# Fitting an antibody Fv to a DUF4873 protein

Let's begin with the starting design, an antibody Fv that sat across the strands and loops of a DUF4873 domain-containing protein from Mycobacteriaceae. Nothing here was measured: every structure and outcome is a prediction.

The target: MNPVYDGPATIRVNDAVHGARVRLTGHLDPIDGRYHWRGMVFDCHIDATLRLPQQVSVSIGDRTSNGQLTETTPWGTHGVSGVGVPPYAVD

The starting design: VH: QVQLQESGPGLVKPSQTLSLTCSFSGFSGPPDEVELGWIRQPSGKGLEWLAHILKKDRTSYNPSLKSRLTISKDTSKNQVSLKITSVTAADTAVYFCAHADKDELGFDYWGQGTLVTVSS VL: DIQMTQSTSSLSASVGDRVTITCRASQSISGYLNWYQQKPGKAVKLLIYYASNLESGVPSRFSGSGSGTDYTLTISSLQQEDFATYFCQQVVGTSVTFGQGTKLEIK

In silico complex, binder last:
Amino acid sequence: MNPVYDGPATIRVNDAVHGARVRLTGHLDPIDGRYHWRGMVFDCHIDATLRLPQQVSVSIGDRTSNGQLTETTPWGTHGVSGVGVPPYAVD
Amino acid sequence: QVQLQESGPGLVKPSQTLSLTCSFSGFSGPPDEVELGWIRQPSGKGLEWLAHILKKDRTSYNPSLKSRLTISKDTSKNQVSLKITSVTAADTAVYFCAHADKDELGFDYWGQGTLVTVSS
Amino acid sequence: DIQMTQSTSSLSASVGDRVTITCRASQSISGYLNWYQQKPGKAVKLLIYYASNLESGVPSRFSGSGSGTDYTLTISSLQQEDFATYFCQQVVGTSVTFGQGTKLEIK
């Protein structure tokens, strides 16, 4: 799966703001007619005690989108997903 | 050129501790930043992840086996070791050492594996 | 923990065939899935990571696709060297889990 965006981002978890690298992709879902985006959060030092799934905001430049963290991997990276306008430009 | 070589006892009796060693070479960068994992395969069966050790000695273990597993790194010998306590016939398998890659979240280089048989 | 199921344990095909191997996760894994090739006497080889990304040095006849629970590995034109066992692997939650494997045999 080739990412639509691979680069720096900001993750807001509750009141905490974290720098990260994200690798995101998405598609328009033909069943619900909405854009679904998903990917992986790298280099983000999120509290390990955080309950998942966790609502977050993902910001890339001036774009901010709501999503959720879905899992923590054995490499300490985090799954992320959202529905609606993504935090990256879609041309 | 990256090289990974597994070494193990071949035969282990039930209830004993199985010790495995992976000797590594050819990685760019310091030996203490080399990140390796262990995967096993019983004969004619699938692959089972056991553990990996990342830089700064961060470890992750298969939750179903965690109480029996210890992974460690000896950078002076360029080795990563795995111990499995209280072995049974279910631990008979080929044991692979592999490079754990953070960007791929997987194992991009594997050794050839070493067979361990648990038998009375 | 997430279980990975490869419903086909063995598949027969001829050189030149288009082959599809499937992998199902017990719950959505959002594309965090890799594919591996295993041949007797050879090191296991990573083919595809993150569902669809081709590993460096892997021939372009290999491709991956899927989302949610259902993932596929496709070989567009099977070559002699592609007869092997293929495993999927997920990276979600606190574990790494592999499928049981699909052996691709000469018809």
């Amino acid at each position: 799966m080739n990412p639509v965006y691979d680069g720096p981002a900001t993750i807001r978890v509750n009141d905490a703001v974290h720098g990260a690298r994200v690798r995101l992709t998405g598609h328009l879902d033909p069943i619900d007619g909405r854009y679904h985006w998903r990917g992986m959060v790298f280099d983000c030092h999120i509290d390990a005690t955080l309950r998942l799934p966790q609502q977050v905001s993902v910001s890339i430049g001036d774009r901010t989108s709501n999503g959720q963290l879905t899992e923590t991997t054995p490499w300490g990276t985090h799954g992320v997903s959202g529905v609606g306008v993504p935090p990256y430009a879609v041309d | 050129q990256v090289q990974l070589q597994e070494s193990g006892p071949g035969l282990v009796k039930p209830s004993q501790t199985l010790s495995l060693t992976c000797s590594f070479s050819g990685f760019s960068g310091p030996p203490d930043e080399v990140e390796l994992g262990w995967i096993r395969q019983p004969s004619g069966k699938g692959l089972e992840w056991l553990a990996h050790i990342l830089k700064k000695d961060r470890t992750s273990y298969n939750p179903s086996l965690k109480s029996r597993l210890t992974i460690s790194k000896d950078t002076s010998k360029n080795q990563v070791s795995l111990k499995i306590t209280s072995v049974t016939a279910a631990d008979t398998a080929v044991y692979f050492c592999a490079h754990a890659d953070k960007d791929e979240l997987g194992f991009d280089y594997w050794g050839q594996g070493t067979l361990v048989t648990v038998s009375s | 923990d997430i279980q990975m199921t490869q419903s086909t344990s063995s598949l027969s095909a001829s050189v030149g065939d288009r082959v599809t191997i499937t992998c199902r996760a017990s719950q959505s894994i959002s594309g965090y899935l890799n594919w591996y090739q295993q041949k007797p006497g050879k090191a296991v080889k990573l083919l595809i990571y993150y569902a669809s990304n081709l590993e460096s040095g892997v021939p372009s006849r290999f491709s991956g696709s899927g989302s949610g629970t259902d993932y596929t590995l496709t070989i567009s034109s099977l070559q002699q060297e592609d007869f092997a066992t293929y495993f999927c692997q997920q990276v979600v939650g606190t574990s790494v889990t592999f499928g049981q494997g699909t052996k691709l045999e000469i018809k």

Numbering runs sequentially along each chain. I'll mark binder residues VH or VL, so unmarked residues are the target's.

The Fv gathered around the target's Pro74 and Trp75. VH His52 and VH Ser60 hydrogen-bonded to the Pro74 backbone, while side chains including VH Leu105, VH Phe107 and VL Val96 surrounded Trp75. Elsewhere, VL Tyr50 met Met1 and Arg23, and VH Asp103 formed a salt bridge with Arg21.

Each candidate was made from the best design so far, the parent sequence.

## 1. VH p.Phe107Arg; VL p.Tyr50Trp, p.Ser52Asn, p.Val92Tyr

This candidate was predicted to bind far worse. The original residues had touched Trp75, Arg23, Met1 and Glu71, but their replacements could not be placed reliably. A charge beside Trp75 may have been costly, though we cannot single out any substitution.

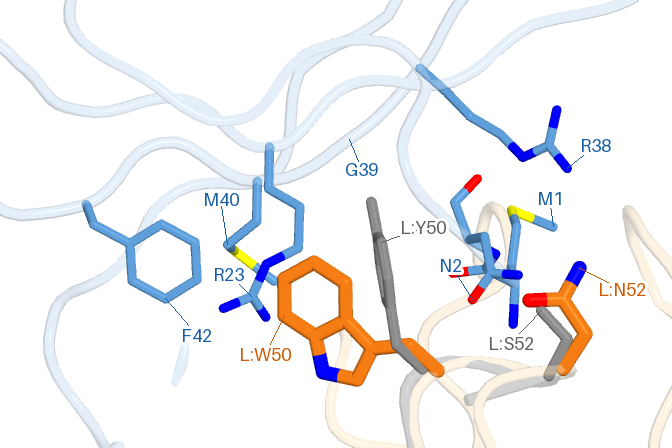
VL p.Tyr50Trp and p.Ser52Asn, overlaid on the earlier pose near Met1 and Arg23, with old side chains gray, new ones orange and target residues blue. These views use one predicted model apiece and draw its polar contacts as dashes; the description keeps to bonds found in a majority of the models.

## 2. VH p.Leu105Pro

Proline was predicted to strengthen binding, and it entered the parent sequence. In CDR-H3, leucine had rested against Met40 and Trp75; proline met Phe42 and Trp75. VH Glu104 gained a salt bridge to Arg23 and VL Ser30 a hydrogen bond to Arg38, although CDR-H2 lost some contact with Pro74 and Trp75. Proline restricts the backbone, so it may have favored a better-fitting loop shape.

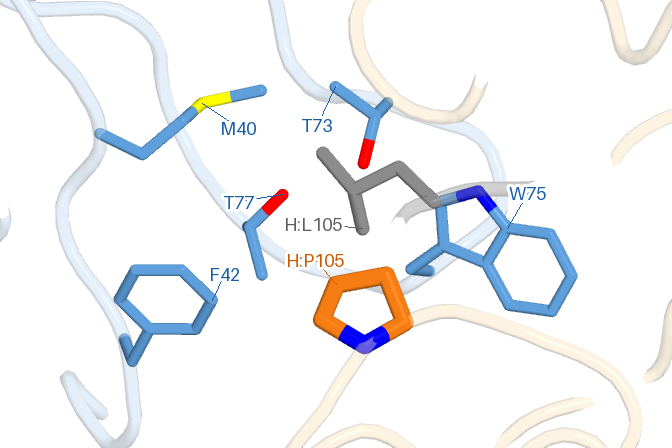
VH p.Leu105Pro beside Met40, Phe42 and Trp75.

## 3. VL p.Tyr50Ser

With serine here, the Fv was predicted to bind far worse. The CDR-L2 tyrosine had lain against Met1, Pro3 and Arg23, whereas serine offered only a hydrogen bond to Arg23. Apparently that could not replace the ring's broad surface.

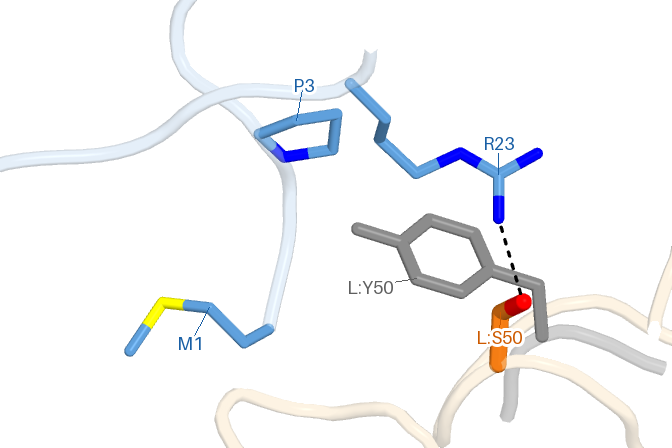
VL p.Tyr50Ser with Met1, Pro3 and Arg23.

## 4. VH p.Gly106His

This substitution was predicted to weaken binding, so glycine stayed. Both residues only grazed Trp75, but the pose shifted. CDR-H2 recovered some earlier contacts, while VH Trp49 and VH Ser60 lost their packing against Pro74. The cost may have come from that rearrangement.

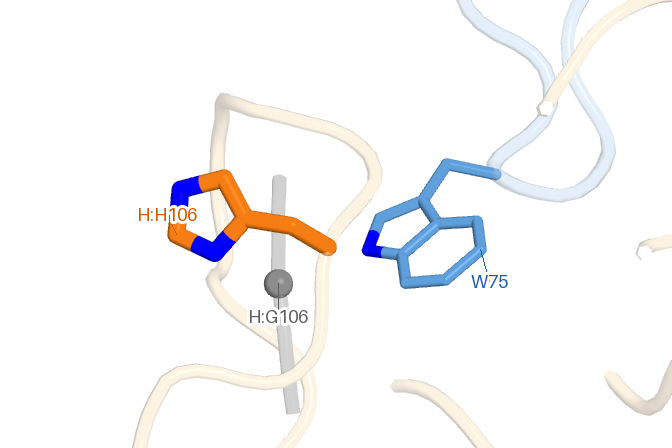
VH p.Gly106His next to Trp75.

## 5. VH p.Asp101Asn; VL p.Ser30Asp

Together, these were predicted to strengthen binding, and both were carried forward. In CDR-L1, aspartate turned serine's hydrogen bond with Arg38 into a salt bridge, with packing besides. VH 101 remained at the fringe of Trp75, while VH His52 and VH Leu54 regained packing against Pro74 and Trp75, respectively. The charge pair is the likelier explanation, but it was never tested alone.

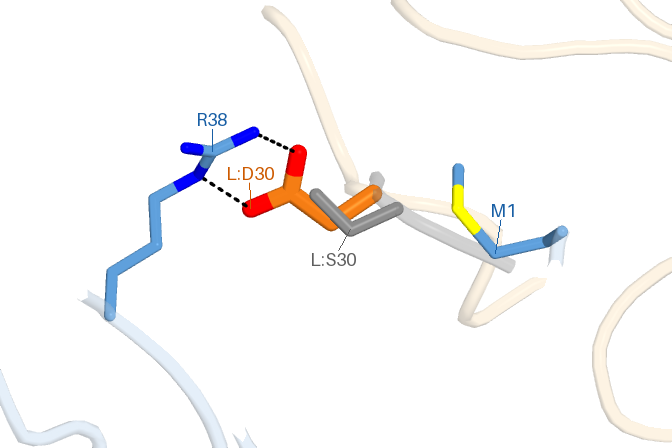
VL p.Ser30Asp with Arg38 and Met1.

## 6. VH p.His52Leu; VL p.Tyr32Trp, p.Tyr50Asp, p.Val91Met

The result was predicted to bind much worse than the parent sequence. Leucine could not make histidine's hydrogen bond to the Pro74 backbone. VL 32 and VL 50 both let go of Arg23, VL 91 left Trp75, and VL Asp30 lost its salt bridge. Any of these losses could have mattered.

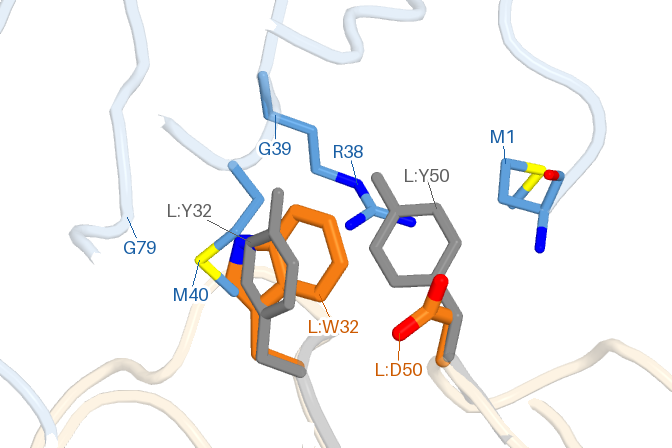
VL p.Tyr32Trp and p.Tyr50Asp near Met1, Gly39 and Met40, with the old binder overlaid on the new pose.

## 7. VL p.Gly31Trp, p.Tyr32Val, p.Tyr50Lys, p.Thr94Tyr

These substitutions were predicted to weaken binding greatly. The new tryptophan reached Met1, Pro3 and Thr25, and the new tyrosine reached Glu71. However, valine gave up the packing against Arg23 and Met40, and lysine put a positive charge near Arg23. Lost aromatic contact and repulsion plausibly outweighed the gains.

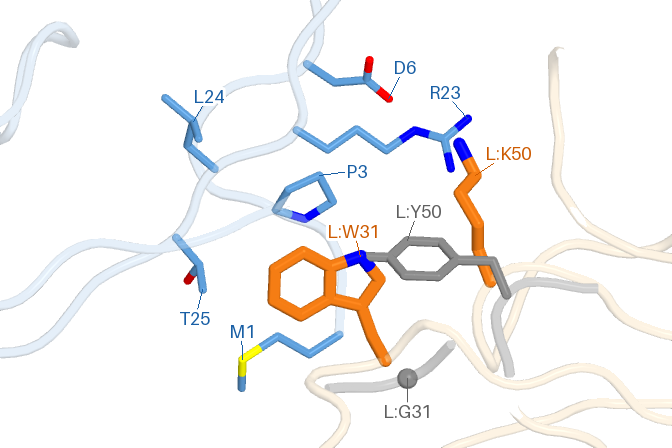
VL p.Gly31Trp and p.Tyr50Lys among Met1, Pro3, Arg23 and Thr25.

## 8. VL p.Val91Ser

Predicted binding was about the same, and the parent sequence stood. Serine sat against Trp75 as valine had, suggesting that this CDR-L3 contact did not require a hydrophobic side chain.

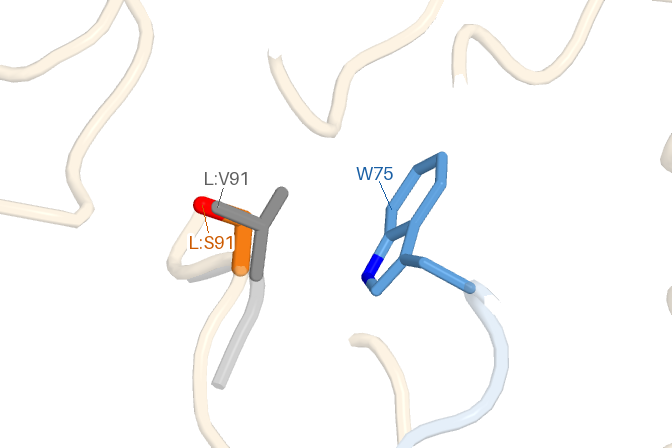
VL p.Val91Ser beside Trp75.

## 9. VH p.Gly106His, p.Phe107Leu

This pair made little difference to predicted binding and was not kept. Leucine took over phenylalanine's contact with Trp75, histidine stayed peripheral, and VL Tyr32 gained a hydrogen bond to Arg23. An aromatic ring seemed dispensable at VH 107.

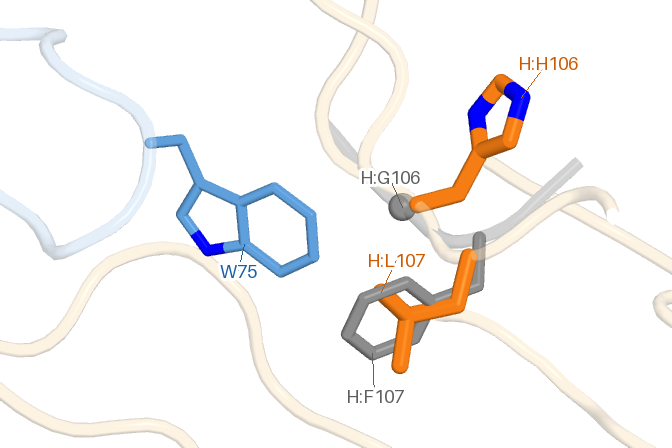
VH p.Phe107Leu and p.Gly106His near Trp75.

## 10. VH p.Gly106His

On the current parent sequence, histidine left predicted binding essentially unchanged and was set aside. Like glycine, it only brushed Trp75. A close approach between VH Asp103 and the target's Asp43, both acidic, disappeared without evident benefit. Compare candidate 4: a substitution's effect can depend on its background.

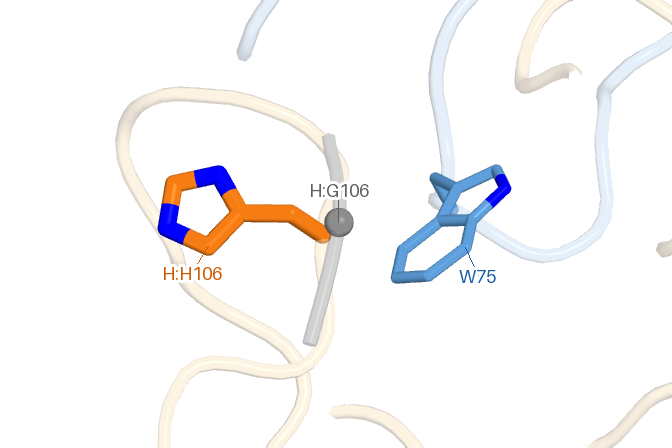
VH p.Gly106His alongside Trp75.

## 11. VH p.Asp103Glu; VL p.Tyr32Phe, p.Val91Ser, p.Val92Trp

This candidate was predicted to bind better and became the parent sequence. Where VL Val92 had touched Met40, tryptophan spread across Arg38, Gly39 and Met40. VL Phe32 kept Arg23 and Met40 and added Phe42, while VL Ser91 stayed against Trp75. VH Glu103 retained a backbone hydrogen bond with Arg21 without aspartate's closeness to Asp43. Broader packing and less repulsion may both have helped, but we cannot divide the credit.

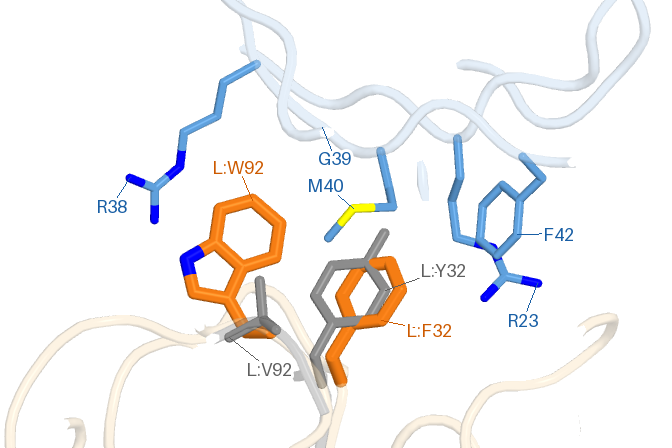
VL p.Tyr32Phe and p.Val92Trp with Arg23, Arg38, Gly39, Met40 and Phe42.

## 12. VH p.Pro105Leu

Restoring leucine was predicted to weaken binding. It touched Phe42 and Trp75 just as proline had, yet VH Glu103 lost its hydrogen bond with Arg21, VH Glu104 its salt bridge to Arg23, and VH Arg58 its hydrogen bond to the Ile46 backbone. This again suggests that proline worked by shaping the loop.

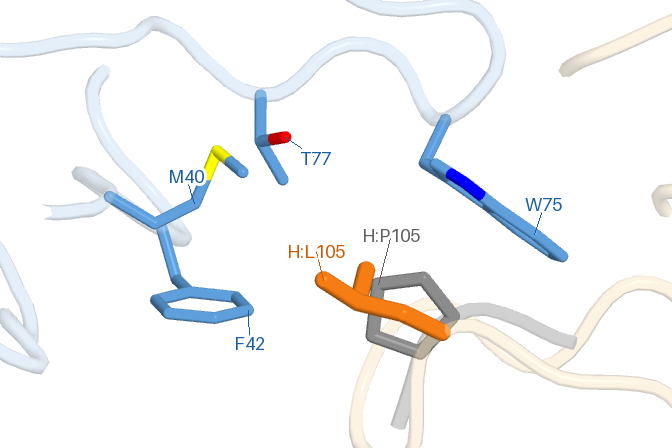
VH p.Pro105Leu near Met40, Phe42 and Trp75.

## 13. VH p.Lys55Thr, p.Gly106Ile

Here the Fv was predicted to bind about as well, so the parent sequence remained. Threonine dropped lysine's faint contact with His45, and isoleucine, like glycine, scarcely reached Trp75. The bond from VH Arg58 to Ile46 also went, so it was probably not essential.

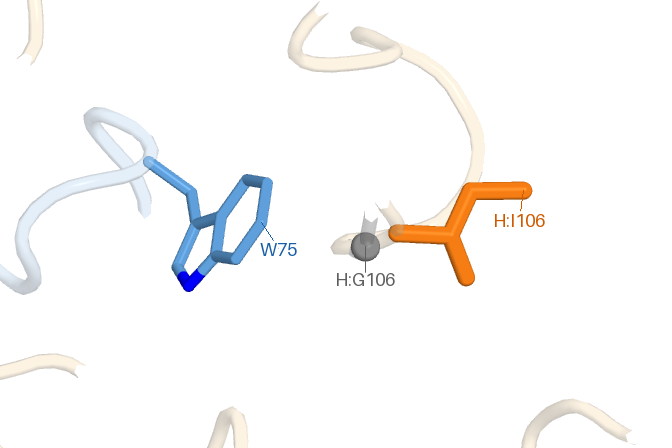
VH p.Gly106Ile beside Trp75.

## 14. VL p.Tyr50Ile, p.Val96Met

These two were predicted to weaken binding sharply. Methionine preserved valine's contacts with Pro74 and Trp75, but isoleucine held only Arg23, losing Met1 and Pro3. The links from VH Glu104 to Arg23 and VH Arg58 to Ile46 also broke. Given candidate 3, the missing tyrosine is the stronger suspect.

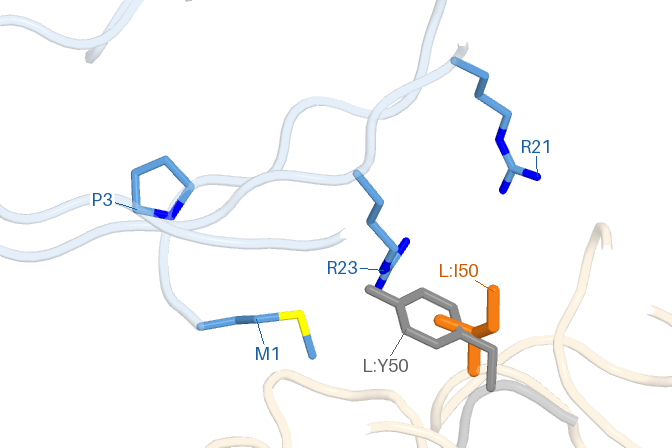
VL p.Tyr50Ile with Met1, Pro3, Arg21 and Arg23.

## 15. VH p.Lys102Thr, p.Gly106Asn, p.Phe107Leu; VL p.Phe32Tyr

Predicted binding hardly moved, and none of these was kept. Threonine made firmer contact with Trp75, leucine maintained contact there, and asparagine stayed marginal. VL Tyr32 still met Met40 but traded packing against Arg23 and Phe42 for a hydrogen bond to Arg23. Gains and losses may have cancelled.

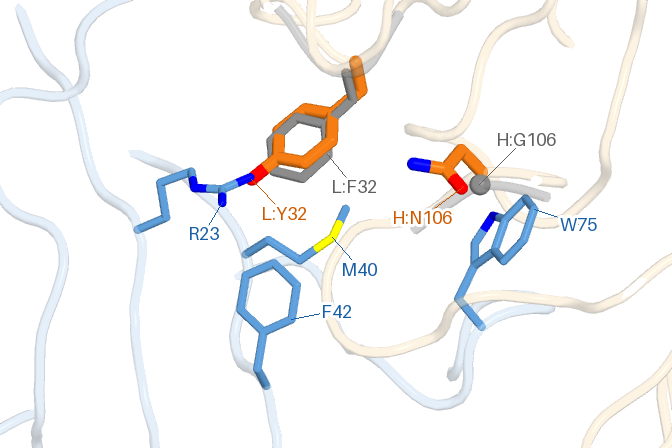
VL p.Phe32Tyr and VH p.Gly106Asn with Arg23, Met40, Phe42 and Trp75.

## 16. VH p.His52Leu, p.Ser60Met, p.Pro105Trp; VL p.Gly31Leu

This combination was predicted to bind far worse. The old VH residues had engaged Pro74, Trp75 and Phe42, and VL Gly31 had skimmed Met1. The new pose was too uncertain for contacts to explain the result, though losing the histidine and proline may have contributed.

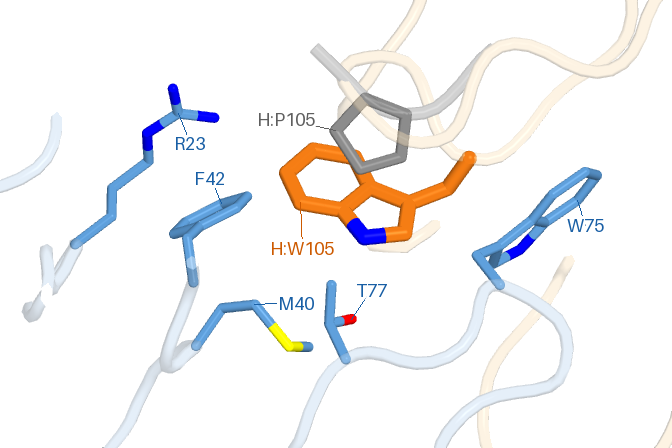
VH p.Pro105Trp with Met40, Phe42 and Trp75.

## What this target wants from a binder

The best design was candidate 11, which also carried the substitutions from candidates 2 and 5. It was predicted to bind far better than the starting design, with a confidently modelled interface.

Its sequence: VH: QVQLQESGPGLVKPSQTLSLTCSFSGFSGPPDEVELGWIRQPSGKGLEWLAHILKKDRTSYNPSLKSRLTISKDTSKNQVSLKITSVTAADTAVYFCAHANKEEPGFDYWGQGTLVTVSS VL: DIQMTQSTSSLSASVGDRVTITCRASQSIDGFLNWYQQKPGKAVKLLIYYASNLESGVPSRFSGSGSGTDYTLTISSLQQEDFATYFCQQSWGTSVTFGQGTKLEIK

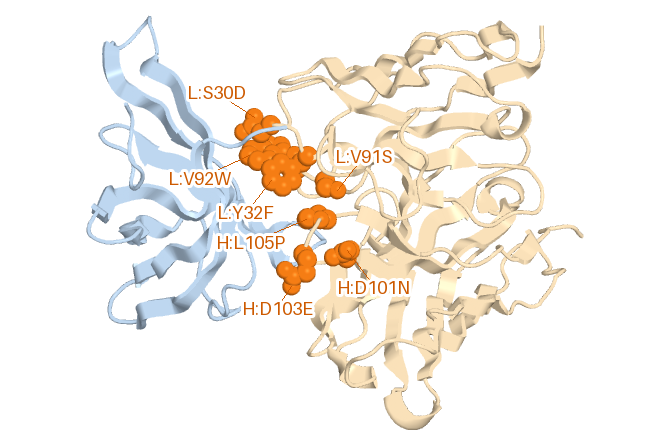
The whole final complex, with the target pale blue, the binder pale orange and side chains that differ from the start as orange spheres.

So what should you take away? The predictions favored a largely nonpolar cradle for Pro74 and Trp75, including VH Trp49, VH Phe107 and VL Val96, with VH His52 bonding to the target's backbone. They preferred proline at VH 105 and tyrosine at VL 50, against Met1, Pro3 and Arg23. The best design also laid aromatic rings at VL 32 and VL 92 around Met40, and matched arginines with acids: VL Asp30 for Arg38, and VH Glu104 for Arg21 and Arg23.

Serine at VL 91 and leucine at VH 107 appeared tolerable, while enlarging VH 106 brought no predicted gain. Above all, the predictions argued against replacing VL Tyr50. Less directly, since other substitutions came along, they disfavored removing VH His52, placing arginine at VH 107, or bringing a positive charge close to Arg23.